# A nanobody against a Bacillaceae methyltransferase

The target was a methyltransferase from Bacillaceae, possibly a single domain of the enzyme. The nanobody's site comprised a helix near the C-terminus and the neighbouring loops.

Target sequence: MSNLNFISDQFAAILKGKSKINQGGCSVSFHRNFKVLVQGKPSAYVVPVGVSFESLDQNGNALNLGEIAVLQEEIPAFMKSIVQQGIIVSALHNHWLYMNPLIMYIHIQSVEHPLHFARKLANSFLSLSSYPVTNNEGQ

Starting nanobody: DVQLVESGGGVVQPGGSLRLSCVASGYTSSILAAGWYRQAPGKEREKVAHIFDNGDTDYADSAKGRFTISRDESKNTVYLQMNSLRPEDTAAYYCRALFSRNGRFYWGQGTLVTVSS

The predicted pose of the binder on its target:
Amino acid sequence: MSNLNFISDQFAAILKGKSKINQGGCSVSFHRNFKVLVQGKPSAYVVPVGVSFESLDQNGNALNLGEIAVLQEEIPAFMKSIVQQGIIVSALHNHWLYMNPLIMYIHIQSVEHPLHFARKLANSFLSLSSYPVTNNEGQ
Amino acid sequence: DVQLVESGGGVVQPGGSLRLSCVASGYTSSILAAGWYRQAPGKEREKVAHIFDNGDTDYADSAKGRFTISRDESKNTVYLQMNSLRPEDTAAYYCRALFSRNGRFYWGQGTLVTVSS
């Protein structure tokens, strides 16, 4: 079993998601389980949670990236948890206008072992009002 | 339906210990993650400790070294052992759990802890 396959399986298991192995890396996709209107229309596409690692080196470090759709009221506790664990917050911004409820997007990054990052992020997900839900094919 | 019931709260003197229990009933599945939160009068609810089904834990700074979260999977129970209690630990303590990957958290109704002479 390649080192990438093993780490990818564990990365997804810690986050409680499913891995998709890409060239030189791994991604795990979720969504937030609440309804959102954009200009009065329901959308399933505006609540993504995407997490990945890539460029895994011989010392076991990788570039870890995340984008997490969050409710406004979730931001203080989630960002505090992320920053306290040494993960860089690179952006907090909106994507869409006229949303109900207001959804913001937090971008995070680190260079560290992917499994260390996954454990930190899974712990931070517990500060959200709902845990991210795995995207399943055929649903 | 799923319910969480906390117990073990009470009045204790500073330096004392209490063990809180949170029992899940209405079984849908095993606990994937659980935590304890607390809310003192006039303050916002705050994390005390979390535990995942794989045994990973995390503690608020105020709890580290004094409190221990644990679980008994066979009894669908989560515990909080609280040692070296201080007056500032006085609060309502709430259990929260995640049972499935549908993302929903369930909350207990709370148990009161009072630390005073």

Each chain is numbered sequentially, with no antibody numbering scheme. All structures and binding effects were computed rather than measured. Each mutant was made from the best design so far, the incumbent, and compared with it.

## CDR contacts around the helix

The mutation D56G removed a CDR2 aspartate that formed a salt bridge with target R119. The prediction: a worse binder. Glycine made no lasting contact, suggesting that the charge pair had helped hold CDR2 against the helix.

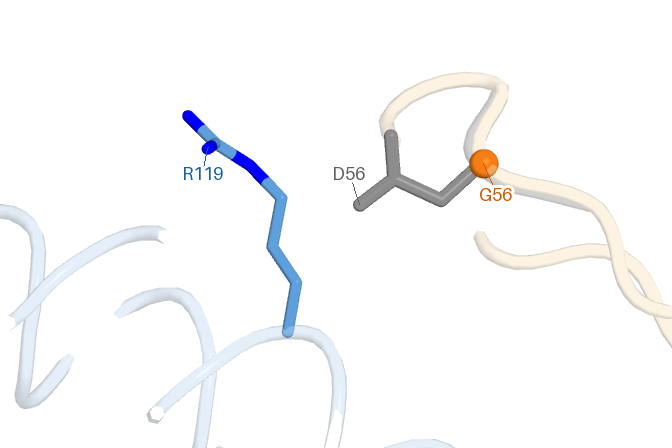
D56G beside target R119, with the old side chain gray, the new residue orange and the target blue. Only one of the repeated predictions is pictured each time, with dashes for its possible hydrogen bonds; a bond that most other predictions lack is treated as absent in the text.

L32F+L98I changed a CDR1 leucine that grazed target K16 and a CDR3 leucine that rested on target Y131. This mutant was a weaker predicted hit than the incumbent. F32 reached both target residues and new contacts formed elsewhere, but binder I98, G103 and F105 all lost their hold on Y131. Loosening CDR3 probably outweighed the gains, though neither mutation could be blamed alone.

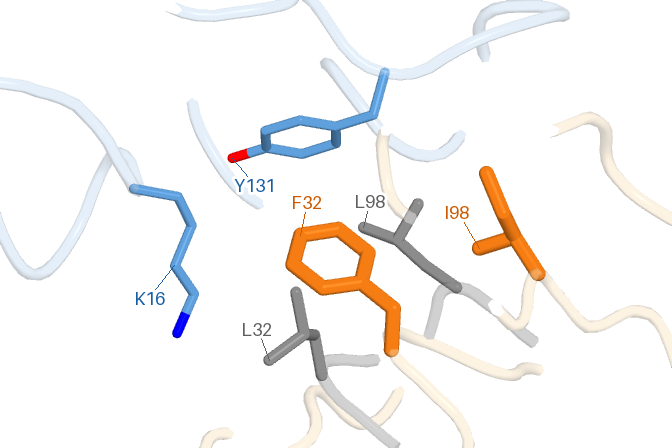
L32F+L98I with target K16 and Y131.

G103I replaced a CDR3 glycine whose backbone hydrogen-bonded to that of target Y131. It made predicted binding far weaker. No reliable pose emerged; a β-branched side chain may have been incompatible with the close backbone pairing.

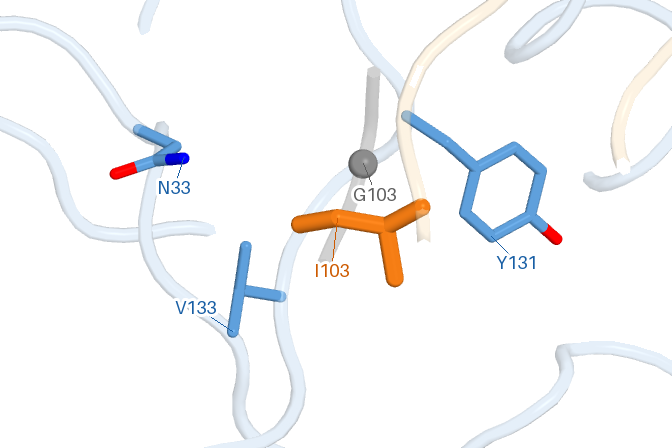
G103I with target N33, Y131 and V133.

D56R+R101Y reversed the charge facing target R119 and replaced a CDR3 arginine lying against target K16. With both in place, the binder was predicted to underperform the incumbent badly. It could not be placed with confidence. Repulsion between binder R56 and target R119 was a plausible cause, but could not be separated from R101Y.

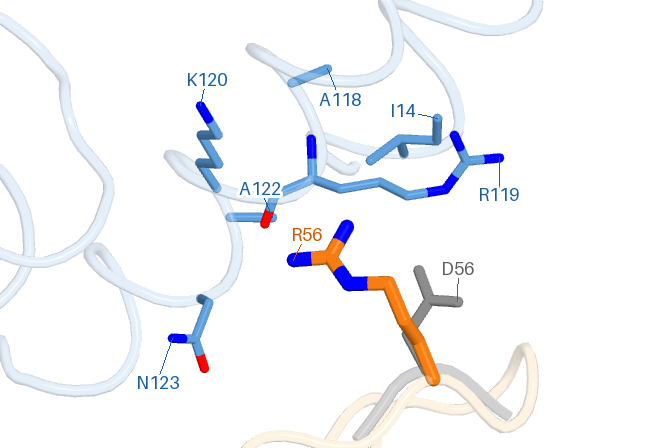
D56R, laid onto the incumbent's pose, with target I14, A118, R119, K120, A122 and N123.

## CDR2 beside target K16

D53S put a small, neutral side chain in place of the CDR2 aspartate salt-bridged to target K16. The computed result: a far worse binder. Serine only brushed the lysine, and binder F52 lost contact with it too. The aspartate likely both attracted K16 and positioned it against the neighbouring ring.

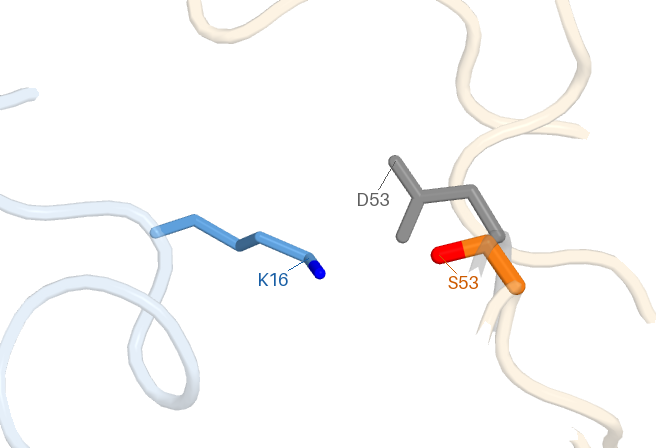
D53S with target K16.

F52W enlarged that ring, which touched target K16, A122, N123 and L126. The binder with F52W was a stronger predicted hit and became the incumbent. Tryptophan kept the packing against K16, A122 and L126, reached target Y131 and hydrogen-bonded to N123, while binder D58 lost its own bond to N123. An indole, with its broad face and NH donor, apparently suited this partly nonpolar, partly polar patch.

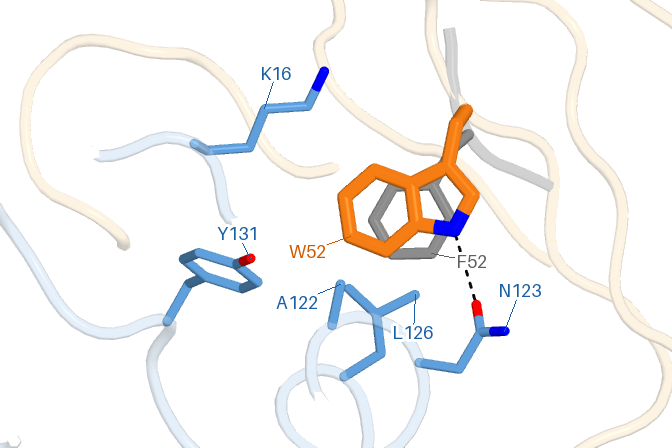
F52W with target K16, A122, N123, L126 and Y131.

## The surface around target Y131

F105V shrank a CDR3 residue that spanned target L126, S129, S130 and Y131. It made modelled binding much weaker. The pose was uncertain, but valine was probably too short to bridge the helix and the following loop.

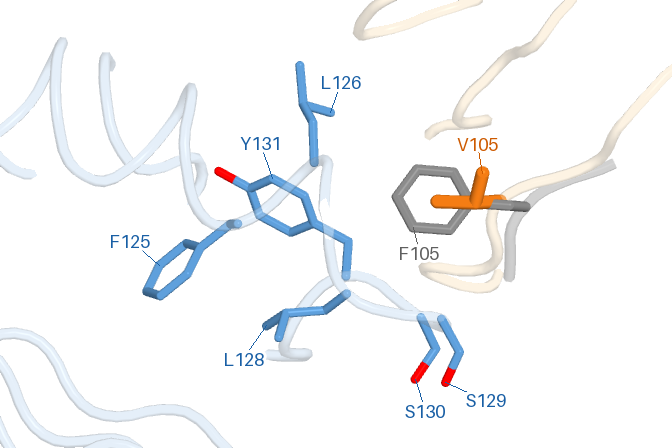
F105V with target F125, L126, L128, S129, S130 and Y131.

W52I+G103W replaced both the indole spanning the target from K16 to Y131 and the glycine bonded to Y131's backbone. With these in place, the binder was expected to fall far short of the incumbent. No dependable complex was obtained. Lost packing in CDR2, crowding in CDR3, or both could have been responsible.

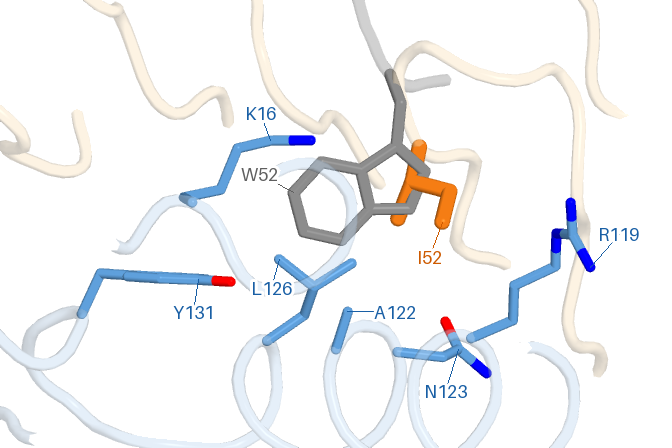
W52I with target K16, R119, A122, N123, L126 and Y131.

G103L put leucine at the same backbone pairing with target Y131. The prediction: a worse binder. Leucine lay against target V133, and binder R96 gained a hydrogen bond to the backbone of target L128. However, the Y131 pairing disappeared, as did the bond from binder N102 to target N33. As with isoleucine, adding a side chain seemed to disturb a loop shape that glycine allowed.

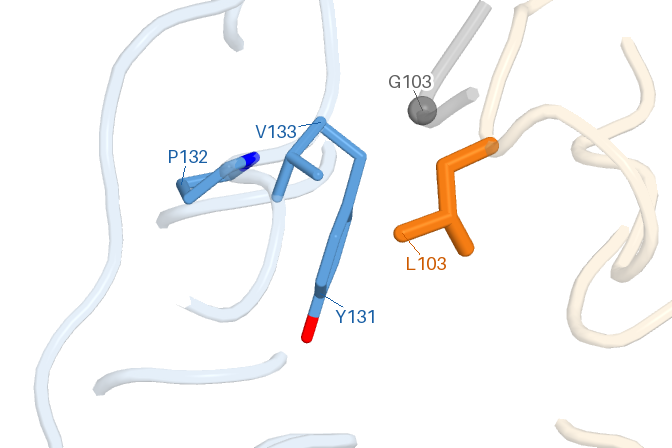
G103L with target Y131, P132 and V133.

## CDR1 and CDR2 on the helix face

A33V+D58Y changed a CDR1 alanine touching target L126 and a CDR2 aspartate touching target N123. This mutant was a stronger predicted hit than the incumbent, and both mutations were carried forward alongside F52W. V33 still met L126, Y58 made no persistent contact, and binder H50 gained packing and a hydrogen bond with N123. Valine may have fitted the leucine more snugly, or replacing the aspartate may have freed N123 for H50; neither mutation was tested alone.

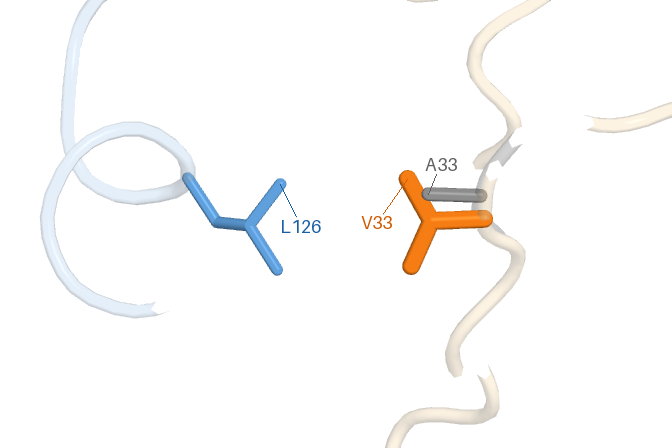
A33V with target L126.

A34T altered a CDR1 residue with no stable target contact. It made predicted binding essentially no different and was not retained. Threonine also stayed clear of the target, which probably explained the tolerance, although binder L32 now settled against target K16.

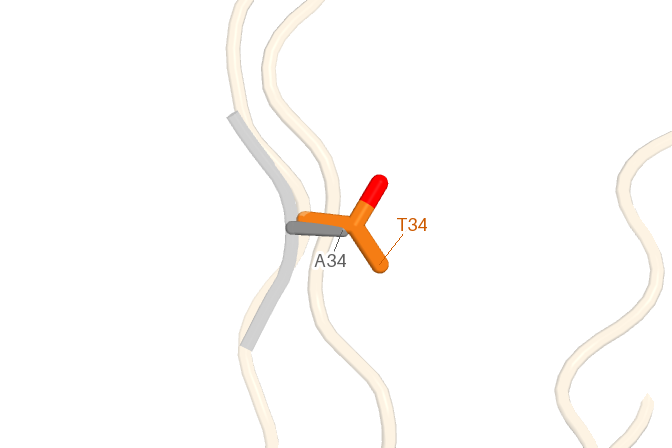
A34T, with no target residue near enough to draw.

V33P+D53N replaced the valine on target L126 and neutralized the aspartate paired with target K16. With this pair in place, the binder was predicted to underperform the incumbent by a wide margin. Its placement was unresolved. Losing the salt bridge may have hurt, as with D53S, and proline may also have distorted the CDR1 backbone.

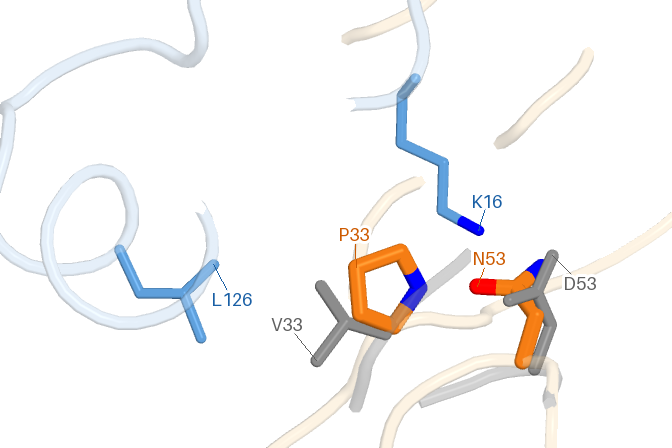
V33P+D53N, laid onto the incumbent's pose, with target K16 and L126.

W52Y substituted a phenol for the indole that bonded to target N123 and covered K16, A122, L126 and Y131. The modelled outcome: a far worse binder. Tyrosine kept only L126, and binder H50 lost its contacts with N123. Binder K47 and Y58 gained contacts with target S127 and N123, respectively, but these apparently could not replace the indole's coverage.

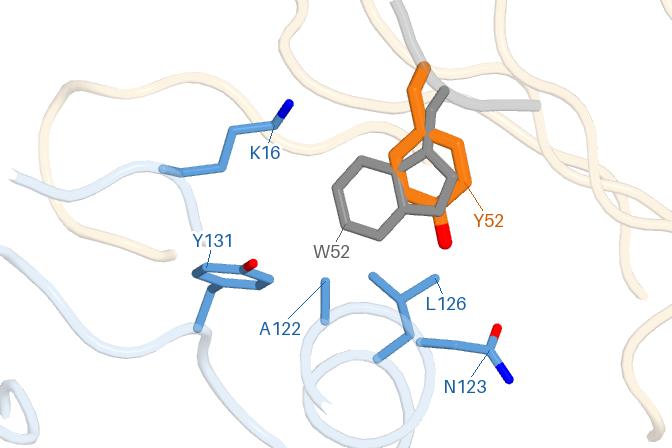
W52Y with target K16, A122, N123, L126 and Y131.

## From CDR3 across to CDR2

N102L replaced the CDR3 asparagine whose backbone hydrogen-bonded to target N33. The binder with N102L was a weaker predicted hit than the incumbent. The bond was lost, and leucine merely skimmed target V133. Since the bond involved the backbone, asparagine probably helped indirectly, by favoring a suitable turn.

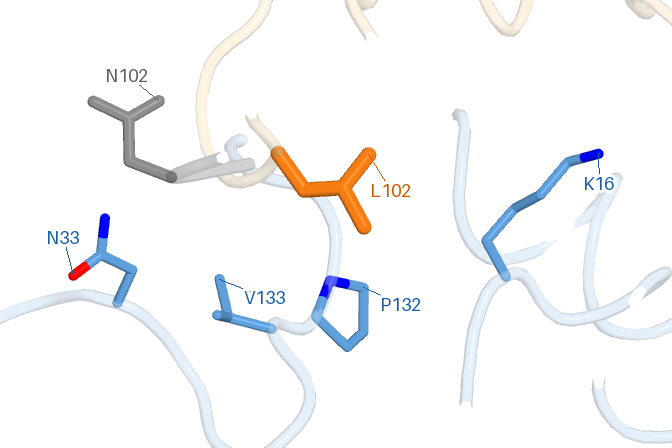
N102L with target K16, N33, P132 and V133.

R96S+F105P changed the CDR3 arginine bonded to the backbone of target L126 and the ring lying across L126 and S129 to Y131. Together they made computed binding far weaker. No trustworthy pose remained. Losing the ring may have sufficed, as F105V suggested, but the shares of the two mutations were unknown.

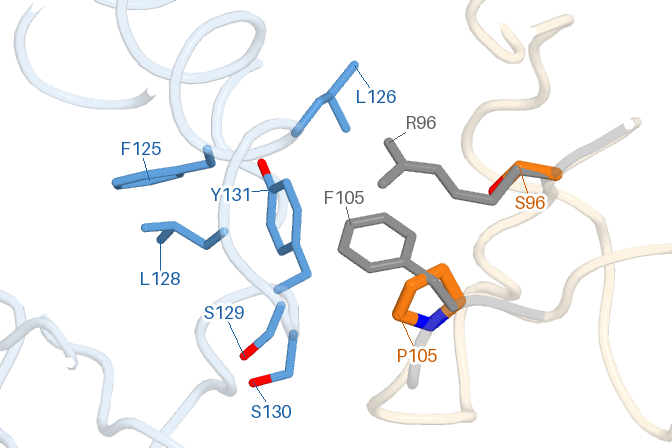
R96S+F105P, laid onto the incumbent's pose, with target F125, L126, L128, S129, S130 and Y131.

W52D exchanged the CDR2 indole, which contacted target K16, A122, N123, L126 and Y131, for a short carboxylate. With W52D in place, the binder was predicted to underperform the incumbent greatly. Aspartate scarcely reached K16, and binder H50 lost its hydrogen bond to N123. A negative charge near the lysine seemed a poor substitute for broad packing.

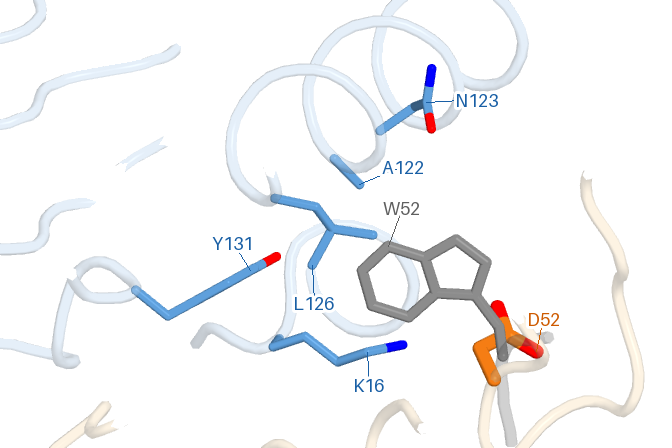
W52D with target K16, A122, N123, L126 and Y131.

## The interface as a whole

The best design carried A33V+F52W+D58Y. It was predicted to bind better than the starting nanobody, and its interface was modelled with confidence.

Final nanobody: DVQLVESGGGVVQPGGSLRLSCVASGYTSSILVAGWYRQAPGKEREKVAHIWDNGDTYYADSAKGRFTISRDESKNTVYLQMNSLRPEDTAAYYCRALFSRNGRFYWGQGTLVTVSS

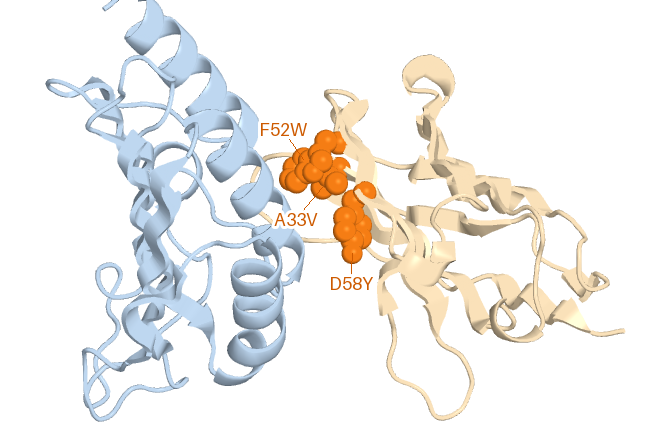
The final complex, with the target pale blue, the binder pale orange and side chains that differ from the start as orange spheres.

The predictions favored a binder that covered target L126 and Y131 with two aromatic side chains, tryptophan at binder position 52 and phenylalanine at 105, supported by aliphatic V33 and L98. They favored aspartate at 53 opposite target K16 and, less strongly, at 56 near target R119. Hydrogen bonds completed the interface, from binder H50 and W52 to target N123 and from binder R96 to the backbone of target L126. In CDR3, asparagine at 102 and glycine at 103 preserved backbone bonds to target N33 and Y131.

The predictions disfavored shrinking either aromatic residue, even from tryptophan to tyrosine, removing the negative charges at 53 and 56, or placing bulky nonpolar side chains at 102 and 103.